# Reshaping a nanobody against a HEPN domain protein

The target was a HEPN domain-containing protein from Bacillota, and the sequence used may be just one domain of it. The binding site spanned helices and a connecting loop, mixing hydrophobic and charged side chains.

Target: MGVENLLQKSEDNFKTASWAERNNLYDAAVSRYYYSLYEKIIYISKKKGFYTKPPSGQDSHVFTINEFTNNLLSSLPPQEVAKLSPMFKLKRLRVDADYNEDRIDNKNEFNLAFKFYFNSINEVLDKLV

Starting nanobody: EVQLQASGGGLVQAGGSLRLSCAASGRTSGIYIMAWFRQAPGKEREFVTAINLESGITSYTDSVKGRFTISRDNAKNTVYLEMNSLKPEDTAVYYCATPNDFQGFFVSRPEEYNYWGQGTQVTVSS

Backbone model:
């Protein structure tokens, strides 16, 4: 029951991000798209039985993403796992979108830097849900 | 370190065409954005175009849309700029550039780029 709420939160964040994108609110869209992926990663990790709580004193996102990709190496083709590596780039972009004083106001920059990688990762994750 | 080598500039009549190349060497792993900037005498560097080497997605400044095309040859670590219908106002030194291991959102900003090629002169006569 509780773990299925993570998937619902991921879907809610995706819908929110899609709305933000359509309204040219790219900082918000990046943030919500990123968390939709991150919550889906945690959901899949828990459903497959390999979720590990991040240790205190470490970047919890980096730890969780590393654990996820490492555990998938035994069950997915290498080319599919490779599609997940940009998740670290998206984490850095999310930090930038949340805290940079400049706003992202150019659709081409959003598409060039973020959206391609989001779509690629989300496609892999959706196969695993 | 990454080294970038821009080439292909020259003198051309208005309406003519040129093809610029930017070859990357050295530590090229992790390069995923390549951009062209240009600088006319007495002016600041301005963004011309960029390409994401992984997706093929491109961005162009408005004044070159429809006339300039950026493309890639990832096997050669080379990016090309095809310039057609050249105008005297395209006269500038053209630079290629790439960020370090991370590019933010603002691909049109020179400060987002850490490695710069030597420029190649393009002169368009009327």
């Amino acid at each position: 029951m509780g773990v299925e709420n993570l998937l619902q939160k991921s879907e809610d964040n995706f819908k929110t991000a899609s709305w933000a994108e359509r309204n040219n609110l790219y900082d918000a869209a990046v943030s919500r798209y990123y968390y939709s992926l991150y919550e889906k990663i945690i959901y899949i990790s828990k459903k497959k039985g390999f979720y590990t709580k991040p240790p205190s004193g470490q970047d919890s996102h980096v730890f969780t993403i590393n654990e996820f990709t490492n555990n998938l190496l035994s069950s997915l083709p290498p080319q599919e796992v490779a599609k997940l590596s940009p998740m670290f780039k998206l984490k850095r972009l999310r930090v930038d979108a949340d805290y940079n004083e400049d706003r992202i106001d150019n659709k081409n920059e959003f598409n060039l830097a973020f959206k391609f990688y989001f779509n690629s990762i989300n496609e892999v994750l959706d196969k695993l849900v | 370190e990454v080294q970038l080598q821009a080439s292909g500039g020259g003198l051309v009549q208005a309406g003519g065409s040129l093809r610029l190349s930017c070859a990357a060497s050295g530590r090229t792993s992790g390069i995923y954005i390549m951009a062209w900037f240009r600088q006319a005498p007495g002016k600041e560097r301005e963004f011309v175009t960029a390409i994401n080497l992984e997706s093929g997605i491109t961005s162009y400044t408005d004044s070159v849309k429809g006339r300039f095309t950026i493309s890639r040859d990832n096997a050669k670590n080379t990016v090309y700029l095809e310039m057609n219908s050249l105008k005297p106002e395209d006269t500038a030194v053209y630079y290629c550039a790439t960020p370090n291991d991370f590019q933010g959102f603002f691909v049109s900003r020179p400060e987002e780029y850490n490695y710069w090629g030597q420029g190649t002169q393009v002169t368009v006569s009327s």

Every structure and binding effect described here was computed, not measured. Residues are numbered sequentially along each chain, without an antibody scheme.

In the starting binder's CDR3 loop, F105 sat among target V30, L93, I104, F110, A113 and F114, while F106 and R109 met the target loop around D102. From CDR2, N52 and E54 hydrogen-bonded to target Y117. From CDR1, Y32 and I33 rested on target K89 and L112, respectively.

At each step, a script mutated the template, meaning the best design so far. All mutations were in the binder.

## Step 1: Y32K/D101P/F105Y

Against the template, Y32K/D101P/F105Y lost heavily on predicted affinity. No reliable bound structure emerged, so only the old contacts offer clues. Tyrosine may have put a hydroxyl into the hydrophobic patch around binder F105, while lysine brought a positive charge to a position beside target K89. The template stayed.

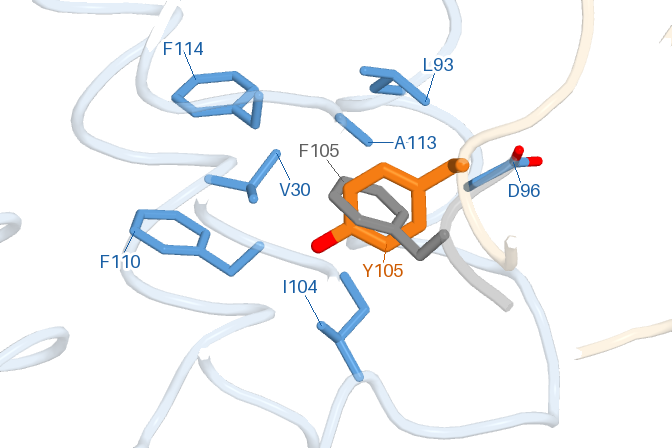
F105Y near target V30, L93, I104 and F114, with the old side chain gray, the new one orange and target residues blue. Only one of the repeated predictions is pictured each time, with dashes for its possible hydrogen bonds; a bond that most other predictions lack is treated as absent in the text.

## Step 2: Y32R/E54K

For Y32R/E54K, the computation gave much weaker binding. The variant could not be placed with confidence and was dropped. Binder Y32 had leaned on target K89, and binder E54 had hydrogen-bonded to target Y117. Positive replacements may have repelled that lysine and disrupted the bond.

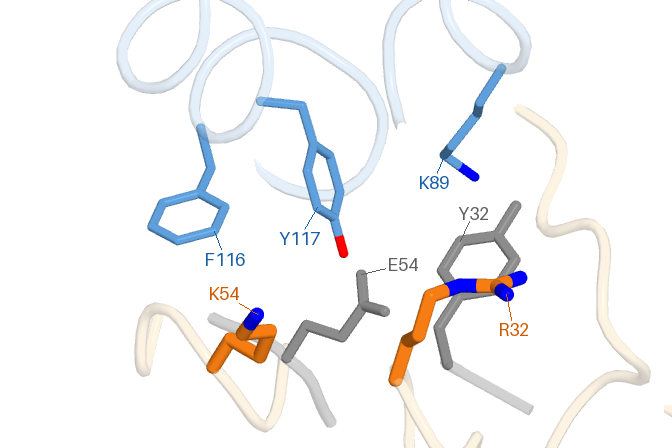
Y32R/E54K beside target K89, F116 and Y117.

## Step 3: F102Q/S108N/R109N

F102Q/S108N/R109N was predicted to lower affinity and was set aside. Its pose was uncertain. The mutations removed both the ring lying on target K89, R92 and L93 and the charge paired with target D102, and either loss could have mattered.

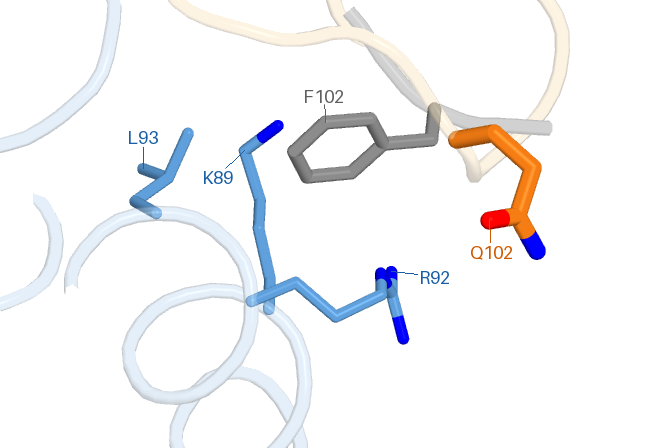
F102Q beside target K89, R92 and L93.

## Step 4: I57Y/F105V

With I57Y/F105V, the modelled interaction was badly undermined, so the template stood. No dependable pose was found. Valine may have been too short for the patch that binder F105 filled, or tyrosine too bulky where binder I57 met target N111 and L112.

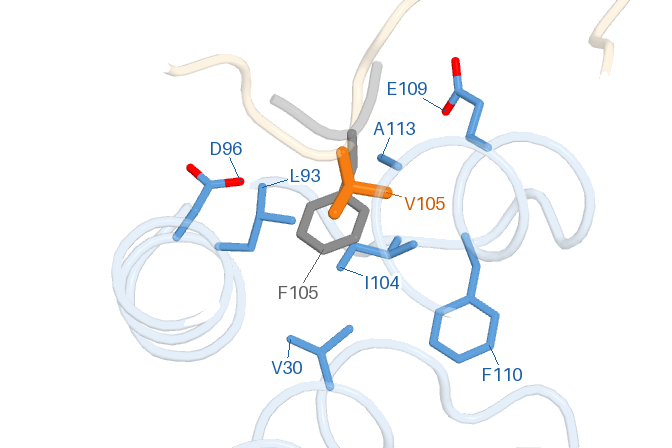
F105V among target V30, L93, I104 and F110.

## Step 5: F102Y/F105G

The predicted effect of F102Y/F105G on binding was unfavorable, and it was discarded. The binding geometry was unresolved. Glycine left no side chain to cover target L93 and I104, a plausible cost, though inseparable from that of the added hydroxyl at binder position 102.

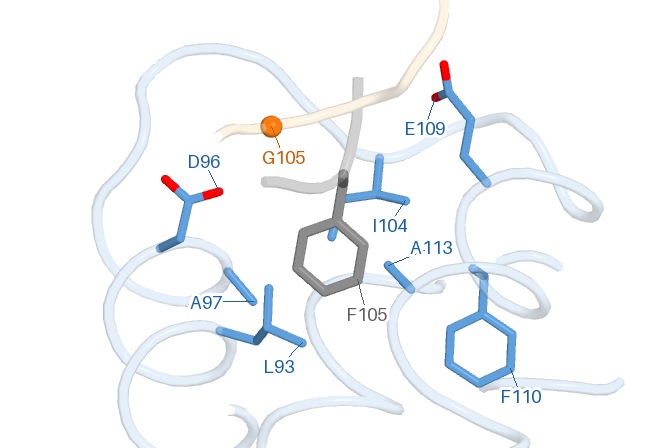
F105G, laid onto the earlier design's pose, near target L93, I104, F110 and A113.

## Step 6: N52S/G104A

N52S/G104A fell short of the template on predicted affinity and was not kept. Binder N52 had hydrogen-bonded to target Y117 and the backbone of target L112. Serine still touched L112 but made neither bond, probably for lack of reach. The new alanine only grazed target A113, and binder F102 lost contact with target L93.

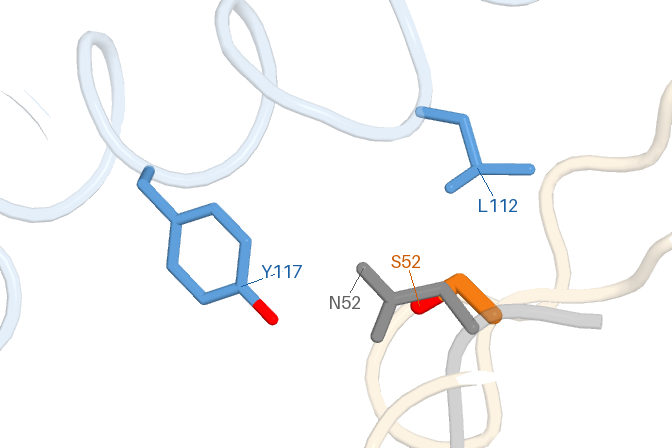
N52S beside target L112 and Y117.

## Step 7: N52I/F102Q

Computed binding for N52I/F102Q was far weaker, leaving the template in place. Without a trustworthy pose, the explanation rests on chemistry. Isoleucine cannot form asparagine's side-chain hydrogen bonds, and glutamine offers less hydrophobic surface than the ring that lay against target K89, R92 and L93.

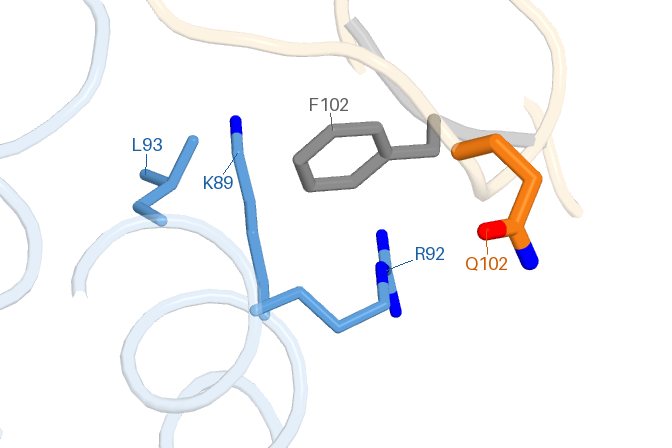
F102Q with target K89, R92 and L93.

## Step 8: E54F/D101Q/R109W

E54F/D101Q/R109W came out as strongly affinity-lowering in the prediction and was rejected. It settled into no convincing pose. Bulky aromatics replaced a hydrogen-bond partner of target Y117 and a salt-bridge partner of target D102, and may have been poor substitutes for those polar links.

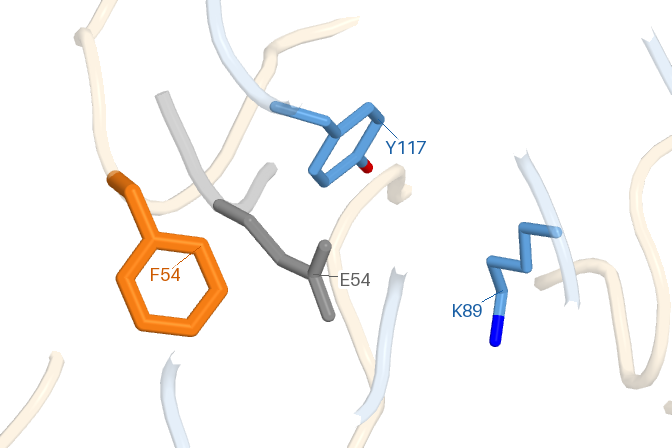
E54F beside target K89 and Y117.

## Step 9: A50L/E54D/G104Y

A50L/E54D/G104Y weakened the modelled interaction, and the template held. The variant's placement was unclear. Binder A50 had only brushed target L112, and binder G104 had skimmed target L93, D96 and A113, so larger residues may have lacked room. E54D shortened a side chain but preserved its charge.

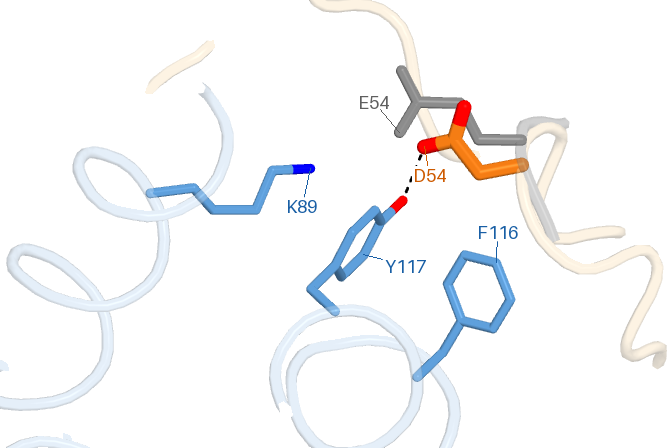
E54D near target K89, F116 and Y117.

## Step 10: N52Y/E54V/F105Y

The expected effect of N52Y/E54V/F105Y on binding was highly unfavorable, and it went no further. The complex could not be modelled reliably. Both CDR2 side chains that had bonded to target Y117 were replaced, and a hydroxyl was again added to the ring in the hydrophobic patch. Any of these could have contributed.

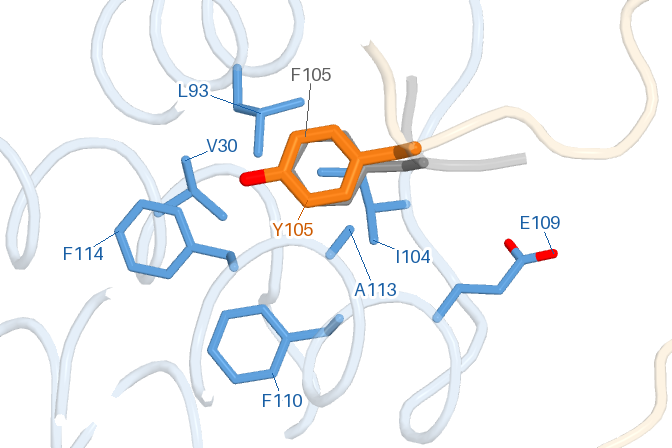
F105Y among target V30, L93, I104 and F114.

## Step 11: Y32F/F105L/F106R

Y32F/F105L/F106R beat the template on predicted affinity. Where binder F106 had simply packed against the target loop, arginine formed salt bridges with target D27 and D96 and a hydrogen bond to the backbone of target D102. Binder L105 kept target L93 and I104, trading the rest of the old patch for D96 and A97.

Binder F32 reached target Y117 as well as K89. Elsewhere, binder I33 gained target A113, and binder S108 hydrogen-bonded to target E109. Pairing arginine with the acids is an attractive explanation, but it was not tested alone. All three mutations were carried forward.

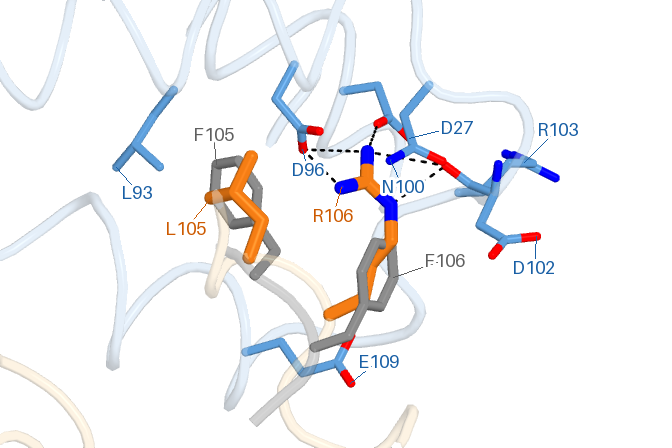
F105L/F106R with target D27, L93, D96 and D102.

## Step 12: S59T/S108D

For S59T/S108D, computed binding was much weaker, and neither mutation was kept. Binder S108 had hydrogen-bonded to target E109, whereas aspartate put a negative charge beside that acid, suggesting repulsion. Binder T59 remained peripheral. Binder R109 also lost a salt bridge to target D105, and CDR1 lost some packing.

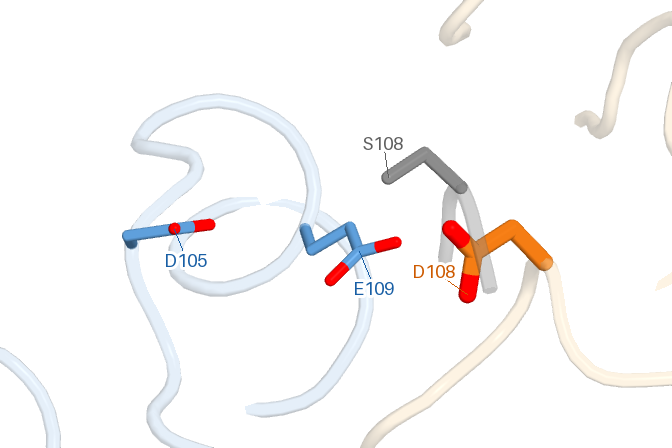
S108D near target D105 and E109.

## Step 13: F32Y/L105F/R106K

F32Y/L105F/R106K was predicted to lower affinity sharply and was dropped. The two reversions largely restored their original contacts. Lysine paired with target D105 and E109 instead of D27 and D96, while binder V107 lost its hold on target E109. In this setting, a positive charge alone did not reproduce arginine's network.

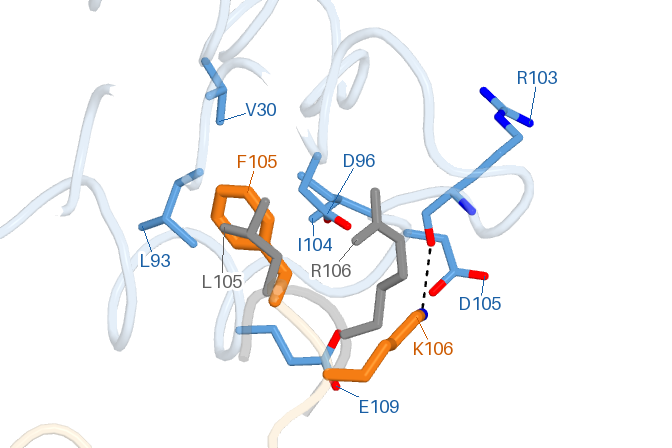
L105F/R106K with target L93, D96, D105 and E109.

## Step 14: E54D/V107F

With E54D/V107F, the modelled interaction was reinforced. Binder D54 preserved the hydrogen bond to target Y117. Binder F107 spread across target N108, E109 and L112, where valine had packed only on E109. That broader coverage may have outweighed the loss of backbone hydrogen bonds from binder positions 107 and 108. Binder R109 also gained a bond to the backbone of target R103. Both mutations entered the template.

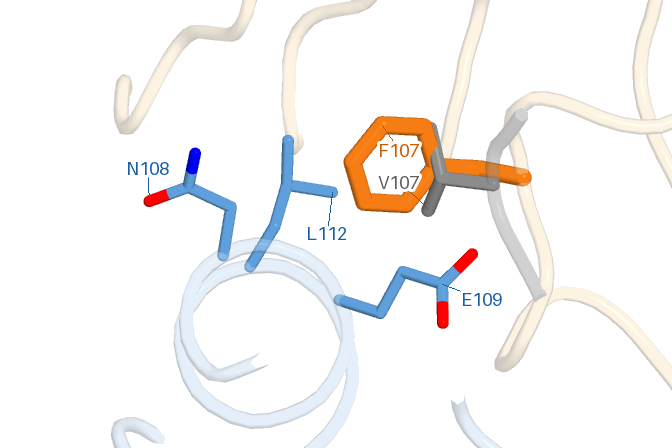
V107F against target N108, E109 and L112.

## Step 15: D101E/Q103R

The predicted effect of D101E/Q103R on binding was favorable, and both were retained. Binder E101 packed against target R92 and bonded to it through its own backbone, as aspartate did in the template. Binder R103 only skimmed target L93, D96 and N100. These contacts do not explain the gain.

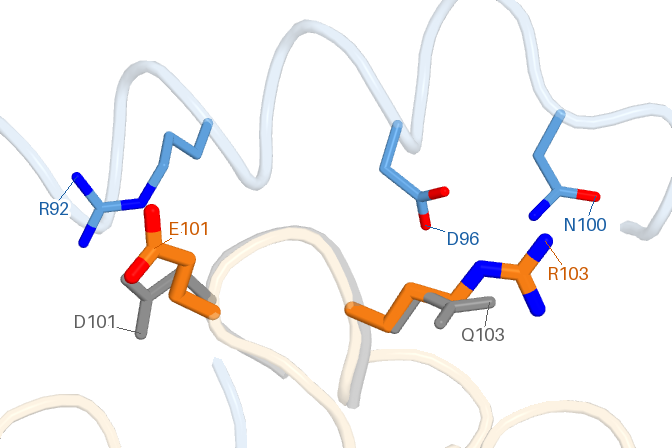
D101E/Q103R near target R92, D96 and N100.

## Step 16: N52D/E101P/F107L

N52D/E101P/F107L trailed the template by a wide margin on predicted affinity and was discarded. Its pose remained in doubt. Aspartate lacks the donor group that binder N52 probably offered to the backbone of target L112. Proline may also have distorted CDR3 near target R92, and leucine removed the ring at binder position 107.

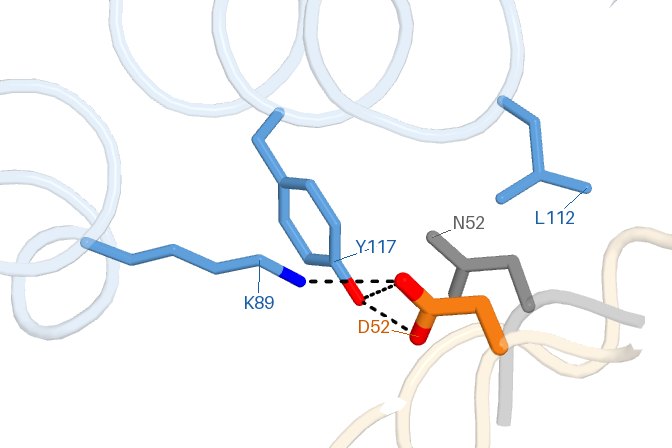
N52D near target K89, L112 and Y117.

## Step 17: I57L/E111G/Y113M

The computation gave tighter binding for I57L/E111G/Y113M, which became the template. Binder L57 touched target L112 just as isoleucine had, and binder positions 111 and 113 made no lasting target contact before or after. Binder S108 regained its backbone hydrogen bond to target E109, hinting at an indirect effect on loop shape, but the cause is unclear.

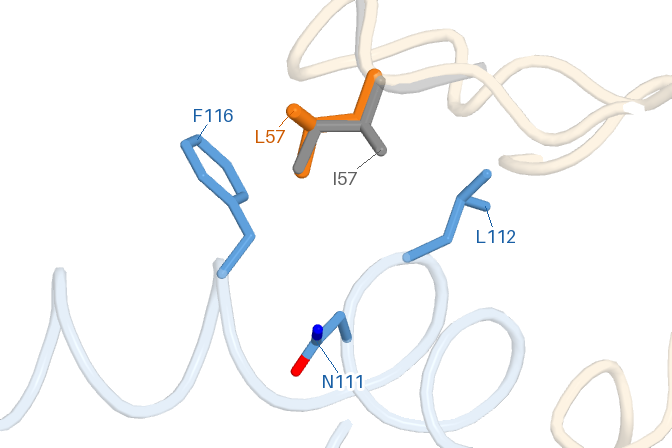
I57L beside target N111, L112 and F116.

## Step 18: S59R/L105T

S59R/L105T was predicted to reduce affinity and was not adopted. Binder R59 gained packing on target N108, while binder T105 kept target L93 and I104 and exchanged A97 for A113. Binder I33 lost target L112 and A113, and binder R109 gained a salt bridge to target E109 but stopped packing on D102. A small polar residue may have suited the hydrophobic patch less well than leucine.

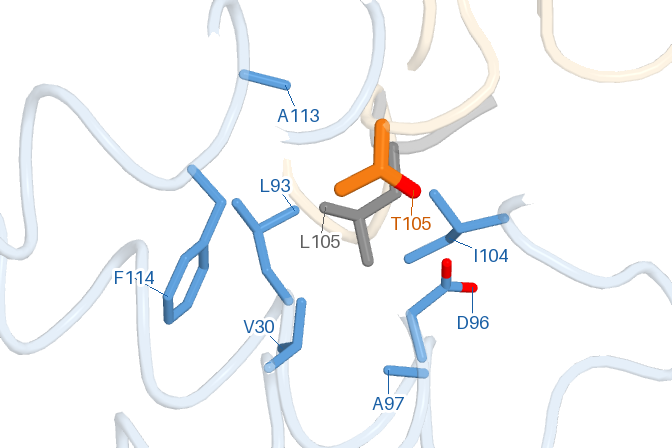
L105T among target L93, A97, I104 and A113.

## The final design

The best design was the one from step 17, predicted to bind far better than the start. It carried Y32F/E54D/I57L/D101E/Q103R/F105L/F106R/V107F/E111G/Y113M, and its interface was modelled with confidence, although binder E112 sat near the like-charged target D96.

Final nanobody: EVQLQASGGGLVQAGGSLRLSCAASGRTSGIFIMAWFRQAPGKEREFVTAINLDSGLTSYTDSVKGRFTISRDNAKNTVYLEMNSLKPEDTAVYYCATPNEFRGLRFSRPGEMNYWGQGTQVTVSS

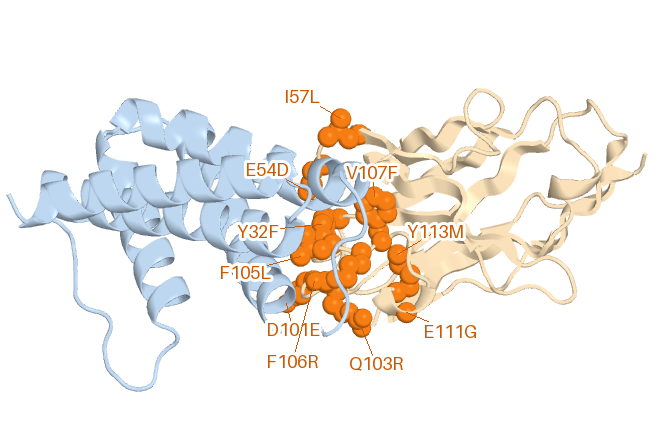
The final complex, with the target pale blue, the binder pale orange and side chains that differ from the start as orange spheres.

## What this target wants from a binder

Because mutations always came in groups, preferences at single positions are inferences.

The predictions favored hydrophobic cover on the target's helices: binder L105 against target L93, A97 and the neighboring loop residue I104, binder F107 across target N108, E109, L112 and A113, and binder F32 against target K89, L93, A113 and Y117. Binder I33 and L57 added packing on target L112, while binder E101 and F102 rested on target R92.

They also favored well-matched polar partners. Binder R106 paired with target D27 and D96, and binder R109 with target D102 and D105. Binder N52 bridged target Y117 and the L112 backbone, an acid at binder position 54 also bonded to Y117, and the small, neutral binder S108 bonded to target E109.

The predictions disfavored variants that put an acid beside target E109, a positive charge at binder position 32, proline at 101, or a small or hydroxyl-bearing residue at 105. Every variant that replaced binder N52, F102, G104 or R109 also fared worse, so the predictions favor leaving those in place.